A minibinder against a VapC family toxin from Nitrospirales

The starting design is an 82-residue minibinder of three helices and a terminal strand. Its target is a VapC family toxin of a type II toxin-antitoxin system from Nitrospirales, possibly a single domain of the protein.

Target: MIKEGWLAVVQPPHWLAEVAAVIARLDPGRARRAVSLLDALELPVITDSEVYQKACDLSASLAPHVFDTLYHAVALYEPGTVLITADERYYRQAHTIGRIVRLHDFVPSAR

Starting design: PTEEEKQQDENELMSLIAGIDALVKIKKYADQMRTASPEERLELLRKIVKTMKELDEVVKKHPVKDPALKAFLKNPTFKPHN

This is the structural model for those sequences.
Amino acid sequence: MIKEGWLAVVQPPHWLAEVAAVIARLDPGRARRAVSLLDALELPVITDSEVYQKACDLSASLAPHVFDTLYHAVALYEPGTVLITADERYYRQAHTIGRIVRLHDFVPSAR
Amino acid sequence: PTEEEKQQDENELMSLIAGIDALVKIKKYADQMRTASPEERLELLRKIVKTMKELDEVVKKHPVKDPALKAFLKNPTFKPHN
Repeated sequence: MIKEGWLAVVQPPHWLAEVAAVIARLDPGRARRAVSLLDALELPVITDSEVYQKACDLSASLAPHVFDTLYHAVALYEPGTVLITADERYYRQAHTIGRIVRLHDFVPSAR
Repeated sequence: PTEEEKQQDENELMSLIAGIDALVKIKKYADQMRTASPEERLELLRKIVKTMKELDEVVKKHPVKDPALKAFLKNPTFKPHN
């Protein structure tokens, strides 16, 4: 992760496996190439068990599926990170926890 | 498969393709920020936000049921705090 004032794209554990399972179901003919493309991006993945624990805690208290809470848990685990989300329902349930911003409220700033 | 199931699969495929394309673009813009001036970083952030908003429009038109795919499509990026 880069910490000097630029955006880092991070993913929760298992993100590629979950996406690959969907690709293999929907478009098996292109799955190998699509997975290779995504893997070549070399996106940082947070694998610490505390991310899973936090995601489970969020799912238990807010009721969304753990897949939704994994992304917020990554932001909560990683210092200085916020989740920018298009998920309005999740935001409404979780905004008081912090580290989450709605996509439509996000105003780019160099500061 | 029913016509409804075929439509759902097509919706998920359309959104998946758009999501992959968006992620590739966002990663490219984020990488460019590493060597960018403050003004260039602002413009790159604007491109990232535009890309995310465009993906959101596609996902609204092509609703997704799979929980992992839905989460992936709605959360393609993070902004580091510094």

The binder's first helix runs across the target's helices, from Arg25 to Leu41, and ends near target Trp6. The second covers target Leu103 to Pro108, and the third rests on target Val22, Phe67 and Tyr71. The strand follows the target's own strand around Val82.

All structures and effects on binding are computed, reflecting a prediction of how well the interface holds, and none is measured. Each mutant of the binder is compared with the reference, the best design up to that point.

Mutant 1. Leu16 to Ile with Ala71 to Tyr makes predicted binding no different. In the first helix, Ile16 keeps target Ile23 and adds Val19 and Val22. In the third, the new tyrosine retains target Phe67 and hydrogen-bonds to Asp68, but leaves target Tyr71. Binder Pro67 and Asn75 also lose contacts, perhaps offsetting the gains. The starting design remains the reference.

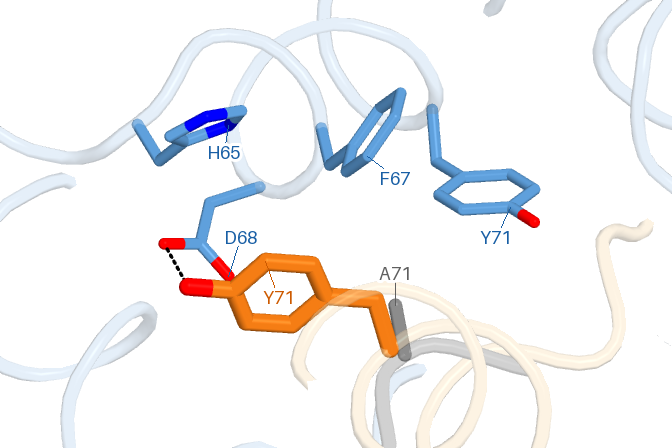
Ala71 to Tyr beside target His65, Phe67, Asp68 and Tyr71, with the old side chain gray, the new one orange and the target's residues blue. The close-ups each come from a single predicted structure, whose polar contacts are dashed; a bond that most other predictions lack is treated as absent in the text.

Mutant 2. What Lys74 to Met and His81 to Lys do to predicted binding is strengthen it. At the end of the third helix, Met74 keeps the contacts with target Ala86 and Asp87, packs more closely on Ala86 and adds a backbone hydrogen bond to Thr85. On the strand, Lys81 stays bonded to target Gly80 and reaches Val82. A closer fit along the target's strand may explain the gain, though neither mutation can be credited alone. Both are carried forward.

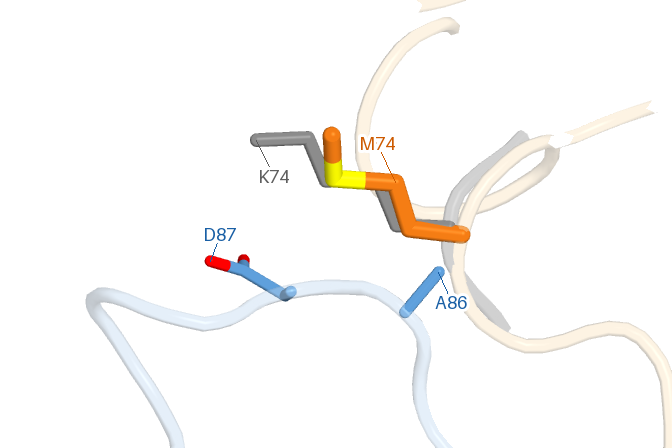
Lys74 to Met, with target Ala86 and Asp87.

Mutant 3. The computed consequence of Phe72 to Trp is preserved binding. Both rings, on the third helix, lie against target Trp15 and Val19, and the indole adds a hydrogen bond to Gln11. Elsewhere the binder gains some packing, but its Asp66 loses a salt bridge to target Arg25. The site seems to accept either aromatic, and Phe72 stays.

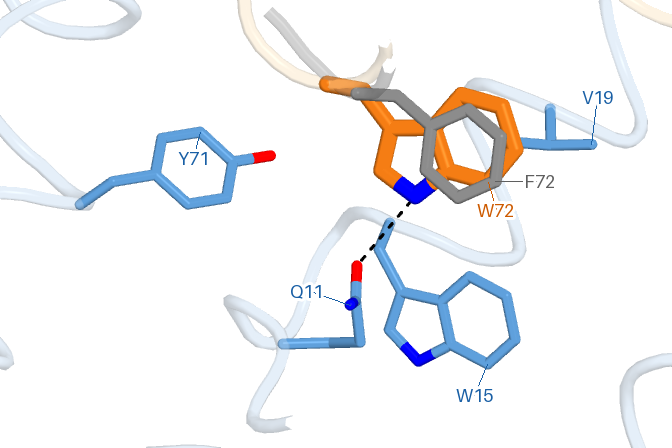
Phe72 to Trp among target Gln11, Trp15, Val19 and Tyr71.

Mutant 4. The expectation is that Leu23 to Met leaves binding unchanged. This first-helix position rests on target Leu41 and Leu43, and the longer, flexible methionine also reaches Val9, while binder Asp66 again loses its salt bridge. One nonpolar chain apparently serves as well as the other, and the reference keeps leucine.

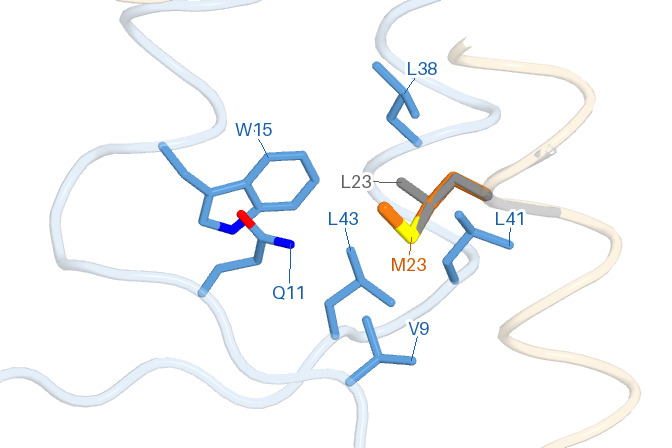
Leu23 to Met near target Val9, Trp15, Leu41 and Leu43.

Mutant 5. With Asp9 to Ile, the modelled complex stays as stable as before. Early in the first helix, isoleucine still touches target Leu26 but cannot form the aspartate's salt bridge to Arg25. Far away, binder Phe78 loses contact with target Val10, Tyr71 and Val74. The bridge appears dispensable, perhaps because binder Glu12 also pairs with that arginine. The mutation is not kept.

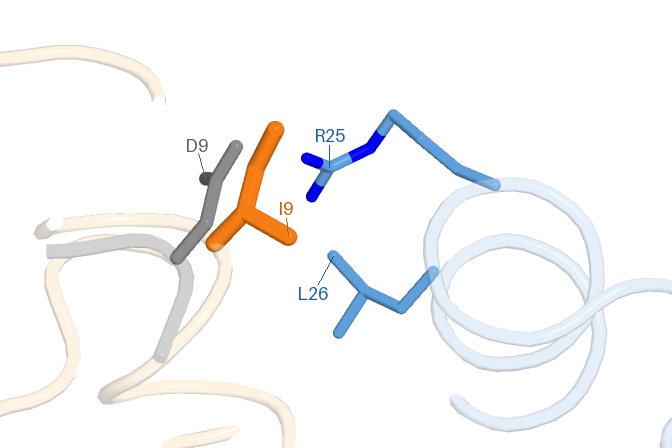
Asp9 to Ile beside target Arg25 and Leu26.

Mutant 6. It seems that Leu23 to Ile and Arg41 to Ser, placed in the reference, are inconsequential for predicted binding. The branched Ile23 trades target Leu41 and Leu43 for Val9. In the second helix, the short serine gives up the arginine's packing on target Trp6 and finds no lasting partner. Neither original contact looks essential here, and the reference stands.

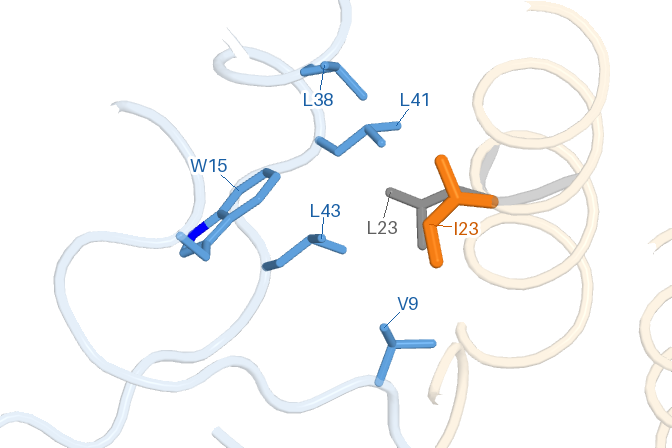
Leu23 to Ile near target Val9, Trp15, Leu41 and Leu43.

Mutant 7. Ile48 to Met with Lys53 to Tyr makes no difference to computed binding. Both lie in the second helix, and both keep their partners, target Leu7 for position 48 and Leu103 for position 53. A lysine's hydrocarbon stem can cover a leucine much as a ring does, which may explain the tie. Neither mutation is retained.

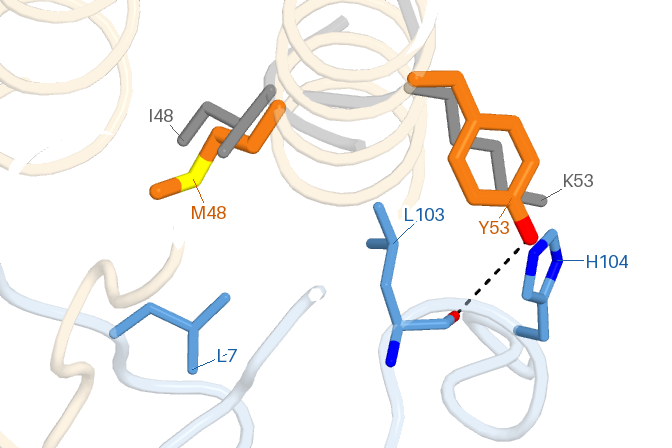
Lys53 to Tyr and Ile48 to Met, with target Leu7, Leu103 and His104.

Mutant 8. What Lys81 to Tyr does to predicted binding is leave it as is. The end of the binder's strand moves from target Gly80 and Val82 to Trp6, where the tyrosine packs and makes a backbone hydrogen bond. Binder Asp66 loses its salt bridge. The tail seems to have comparable resting places, and Lys81 stays.

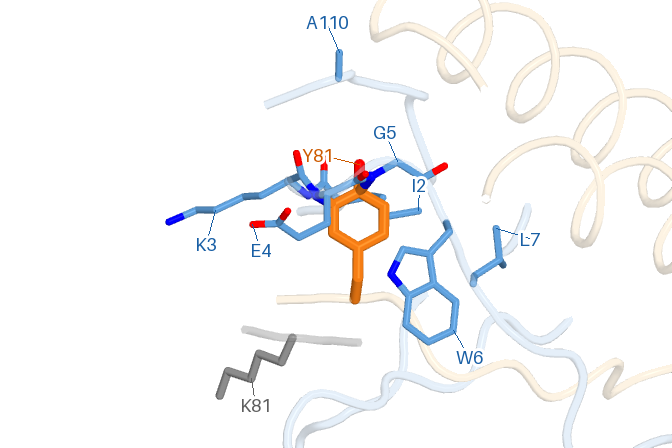
Lys81 to Tyr near target Ile2, Gly5, Trp6 and Leu7, with the old binder laid onto the new pose.

Mutant 9. The predicted consequence of Glu12 to Phe and Leu42 to Phe is weakened binding. In the first helix, Phe12 abandons target Leu26 and the salt bridge to Arg25 for Val22. In the second, Phe42 keeps target Pro108 and exchanges Ser109 for Ala110. Binder Val24 and Lys27 also lose their hold on target Leu37, Leu43 and the backbone of Leu41, despite some new contacts elsewhere. The lost charge or the added bulk may unseat the first helix, but the two mutations cannot be separated. Both are dropped.

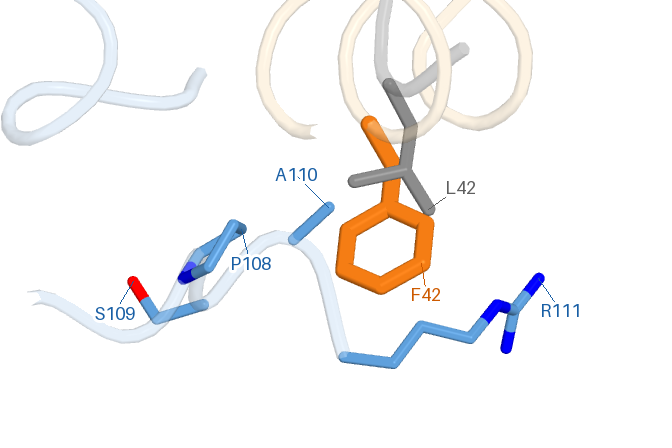
Leu42 to Phe beside target Pro108, Ser109, Ala110 and Arg111.

Mutant 10. Met33 to Gln with Ala71 to Val is expected to leave binding unchanged. At the end of the first helix, methionine only grazes the target, whereas glutamine packs on target Trp6 and hydrogen-bonds to the backbone of Leu7. Val71 adds target Asp68 to the alanine's partners, Phe67 and Tyr71. Why these additions bring no benefit is unclear, and neither is kept.

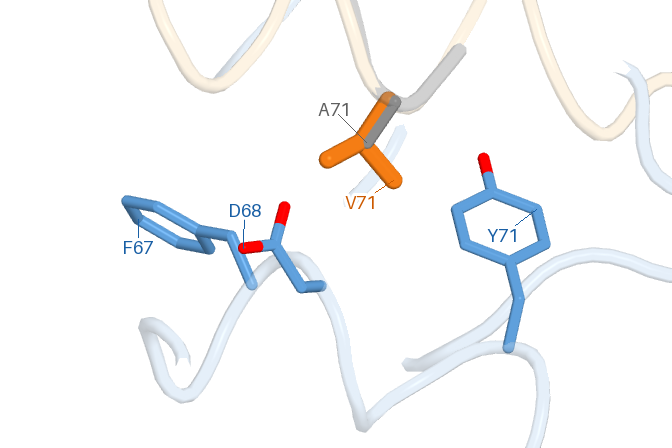
Ala71 to Val against target Phe67, Asp68 and Tyr71.

Mutant 11. Owing to Thr77 to Leu, the modelled complex strengthens greatly. Threonine, midway along the strand, offers only backbone bonding to target Ile84. Leucine bonds instead to the backbone of target Val10 and settles among Val10, Tyr71, Val74, Ala75 and Leu83, the pocket that binder Phe78 occupies in the starting design. The strand thus appears to shift register, and burying a nonpolar side chain at this point probably anchors it. Binder Leu23 and Arg41 also gain contacts, while Lys27, Ile48 and Phe78 lose some. This mutant becomes the reference.

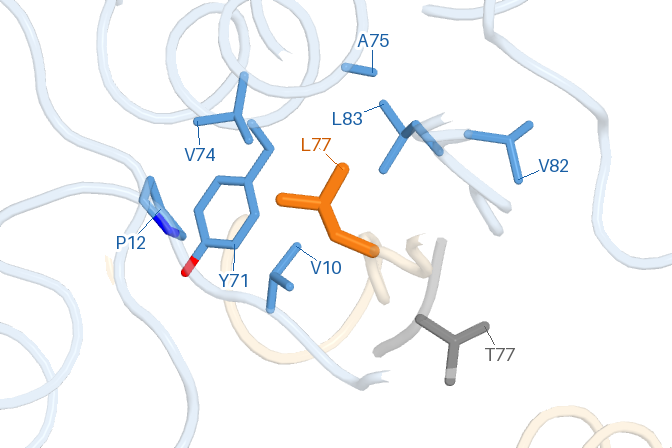
Thr77 to Leu among target Val10, Tyr71, Val74, Ala75 and Leu83.

Mutant 12. Placed in this reference, Ala68 to Lys seems inconsequential for predicted binding. The third-helix lysine keeps target Glu18 and Phe67 and extends to Val22. It forms no salt bridge with the glutamate, so its charge may go unused. Alanine is retained.

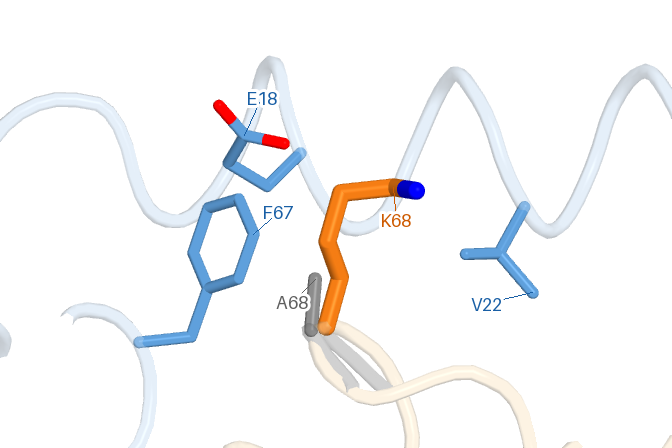
Ala68 to Lys beside target Glu18, Val22 and Phe67.

Mutant 13. Asp9 to Glu with Arg34 to Lys makes computed binding no different. Both preserve charge, at opposite ends of the first helix. Glu9 still touches target Leu26 but misses the salt bridge to Arg25, and Lys34 lies on target Trp6 as arginine does. As with isoleucine, the bridge from position 9 appears optional. The reference is unchanged.

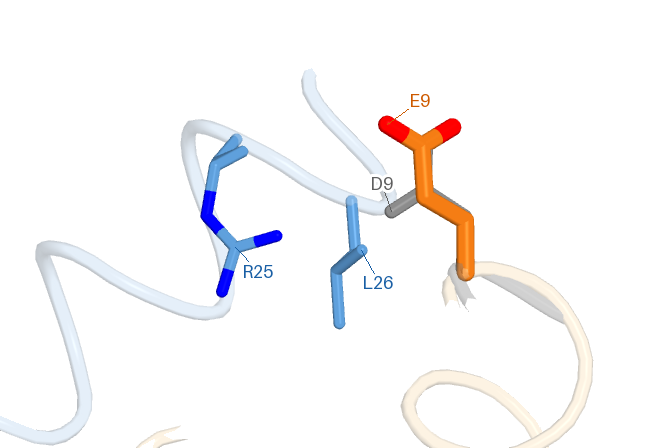
Asp9 to Glu near target Arg25 and Leu26.

Mutant 14. What Pro76 to Phe does to predicted binding is strengthen it. Either residue makes a backbone hydrogen bond with target Ile84, and the ring gains no steady packing partner, so local contacts do not explain the result. Removing proline, which lacks an amide hydrogen and restricts the backbone, may let the strand sit better. Elsewhere, binder Glu12, Met33 and Asp56 gain packing on target Leu26, Ile2 and Leu103, respectively. Phe76 is carried forward.

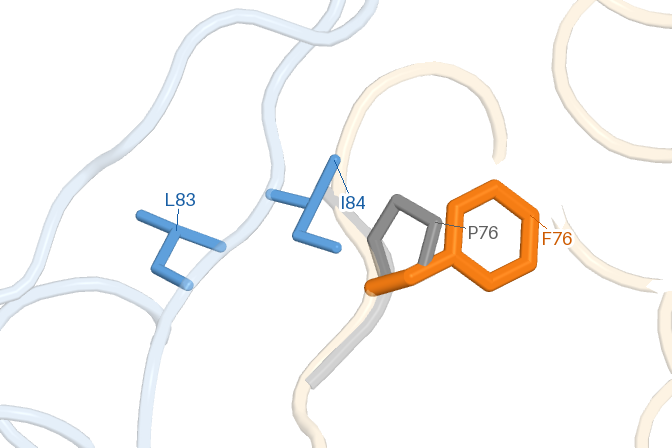
Pro76 to Phe beside target Leu83 and Ile84.

Mutant 15. The modelled consequence of Ile20 to Ala and Pro67 to Gln is preserved binding. In the first helix, alanine loses target Ile23 and only brushes Leu38, and neighbouring binder Leu13 and Val24 shed contacts too. At the start of the third, glutamine meets target His65 as proline does. The contacts do not show why the thinner packing is tolerated. Neither mutation is adopted.

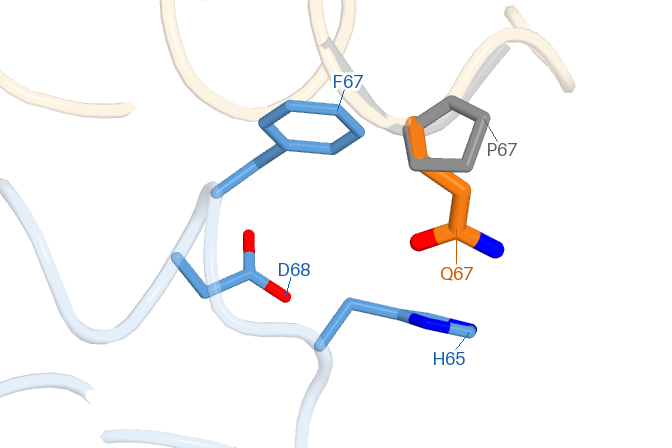
Pro67 to Gln near target His65, Phe67 and Asp68.

Mutant 16. The expectation is that Lys81 to Glu leaves binding unchanged. In the current reference, Lys81 bonds to the backbone of target Trp6 and packs on Trp6 and Ala8. Glutamate does the same despite its opposite charge, which suggests that the backbone matters more here than the side chain's tip. Lysine stays.

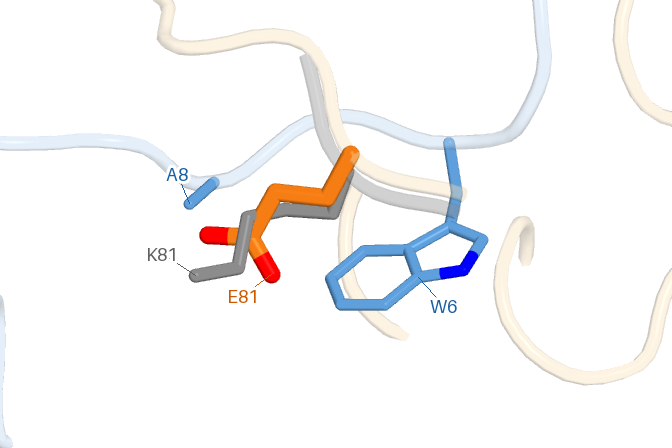
Lys81 to Glu with target Trp6 and Ala8.

Mutant 17. With Lys81 to Phe, the computed complex holds as before. The backbone bond and packing with target Trp6 persist, Ala8 is released, and binder Met33, Arg41 and Pro80 lose or exchange contacts. Like tyrosine earlier, the ring brings no evident advantage, and it is not kept.

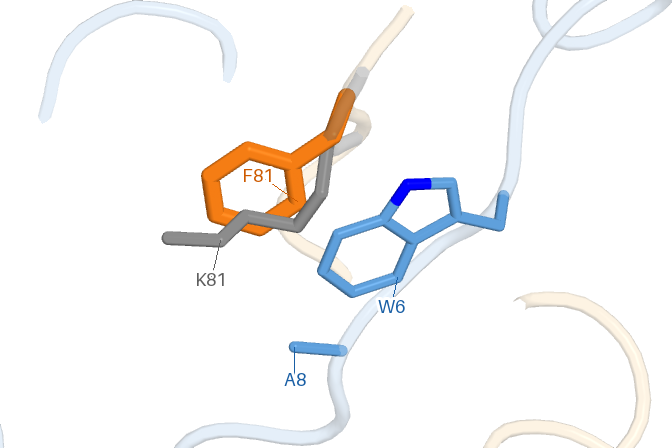
Lys81 to Phe with target Trp6 and Ala8.

Mutant 18. It seems that Phe78 to Tyr and Lys81 to Glu together are unfavorable to predicted binding. In the reference, Phe78 lies on target Leu7, Val9 and Ile84. Tyrosine keeps the backbone bond to target Val82 but trades Val9 for Phe106, while Glu81 comes away from target Trp6 and Ala8. Binder Leu23, Met33 and Arg41 also lose contacts. Since Glu81 alone is tolerated, the likely cause is the tyrosine, by itself or in combination, its hydroxyl being ill suited to a nonpolar site. Both mutations are dropped.

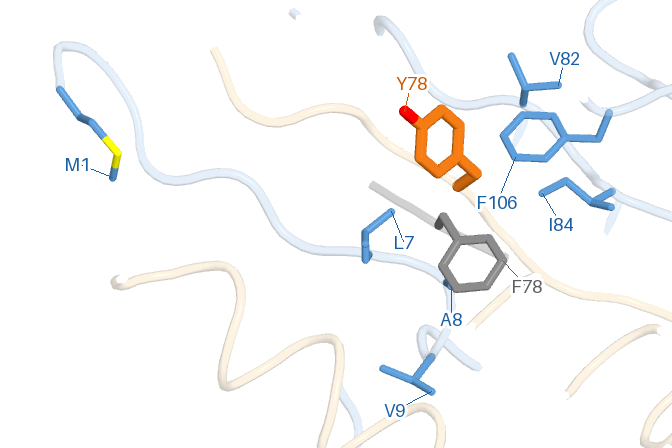
Phe78 to Tyr among target Leu7, Val9, Val82, Ile84 and Phe106.

Mutant 19. Met74 to Tyr with Leu77 to Ile makes predicted binding no different. Tyr74 holds target Ala86 and Asp87 but loses the hydrogen bond to Thr85. Ile77 keeps target Val10, Gln11, Tyr71 and Val74, though it misses Ala75, Thr81 and Leu83. Isoleucine branches as threonine does, so the tie suggests that nonpolar character counts for more here than exact shape. The reference stands.

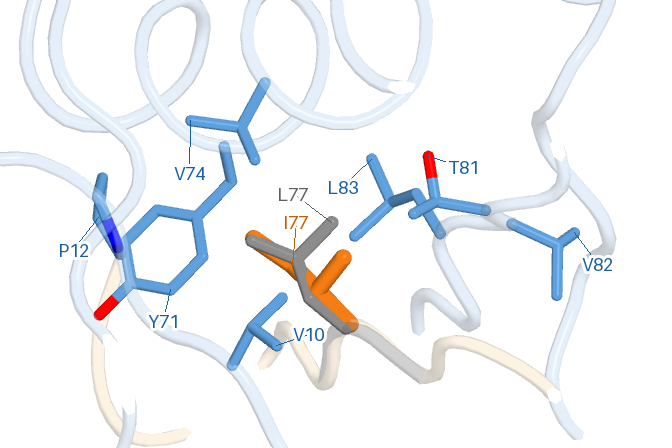
Leu77 to Ile among target Val10, Tyr71, Val74, Thr81 and Leu83.

The best design overall is mutant 14, which carries Lys74 to Met, Pro76 to Phe, Thr77 to Leu and His81 to Lys. It is predicted to bind far better than the starting design, and its interface is modelled with confidence.

Final design: PTEEEKQQDENELMSLIAGIDALVKIKKYADQMRTASPEERLELLRKIVKTMKELDEVVKKHPVKDPALKAFLMNFLFKPKN

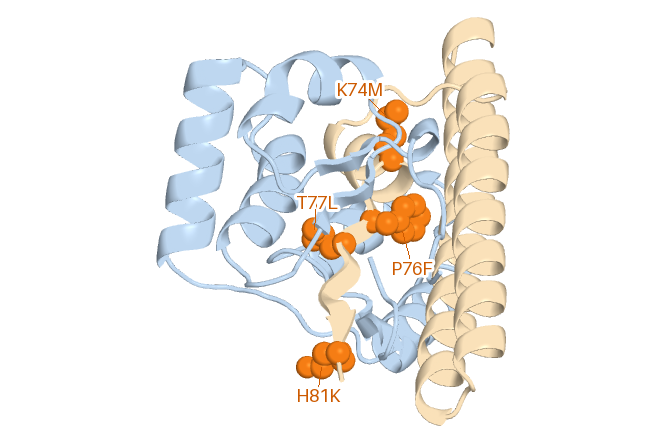
The whole final complex, with the target pale blue, the binder pale orange and the side chains that differ from the start shown as orange spheres.

Above all, the predictions favor a binder strand that pairs with the target's backbone on both sides, along Trp6 to Val10 and Val82 to Ala86. Binder position 77 wants an aliphatic side chain, leucine or isoleucine, for the pocket around target Val10, Tyr71 and Val74. Position 78 suits phenylalanine against target Leu7, Val9 and Ile84, and position 76 does better with phenylalanine than proline. Met74 and Lys81 help as a pair, although position 81 accepts positive, negative and aromatic side chains while its backbone stays paired.

The helices supply broad, mostly nonpolar cover, with binder Leu23 and Phe72 around target Trp15, and binder Leu45, Val49 and Met52 over target Ile84, Leu103, Phe106 and Pro108. None of the helix mutations tried before position 74 improves predicted binding, even when contacts are added. The predictions advise against a small polar residue at binder position 77, against tyrosine at 78, at least alongside Glu81, and against replacing Glu12 and Leu42 together with phenylalanine.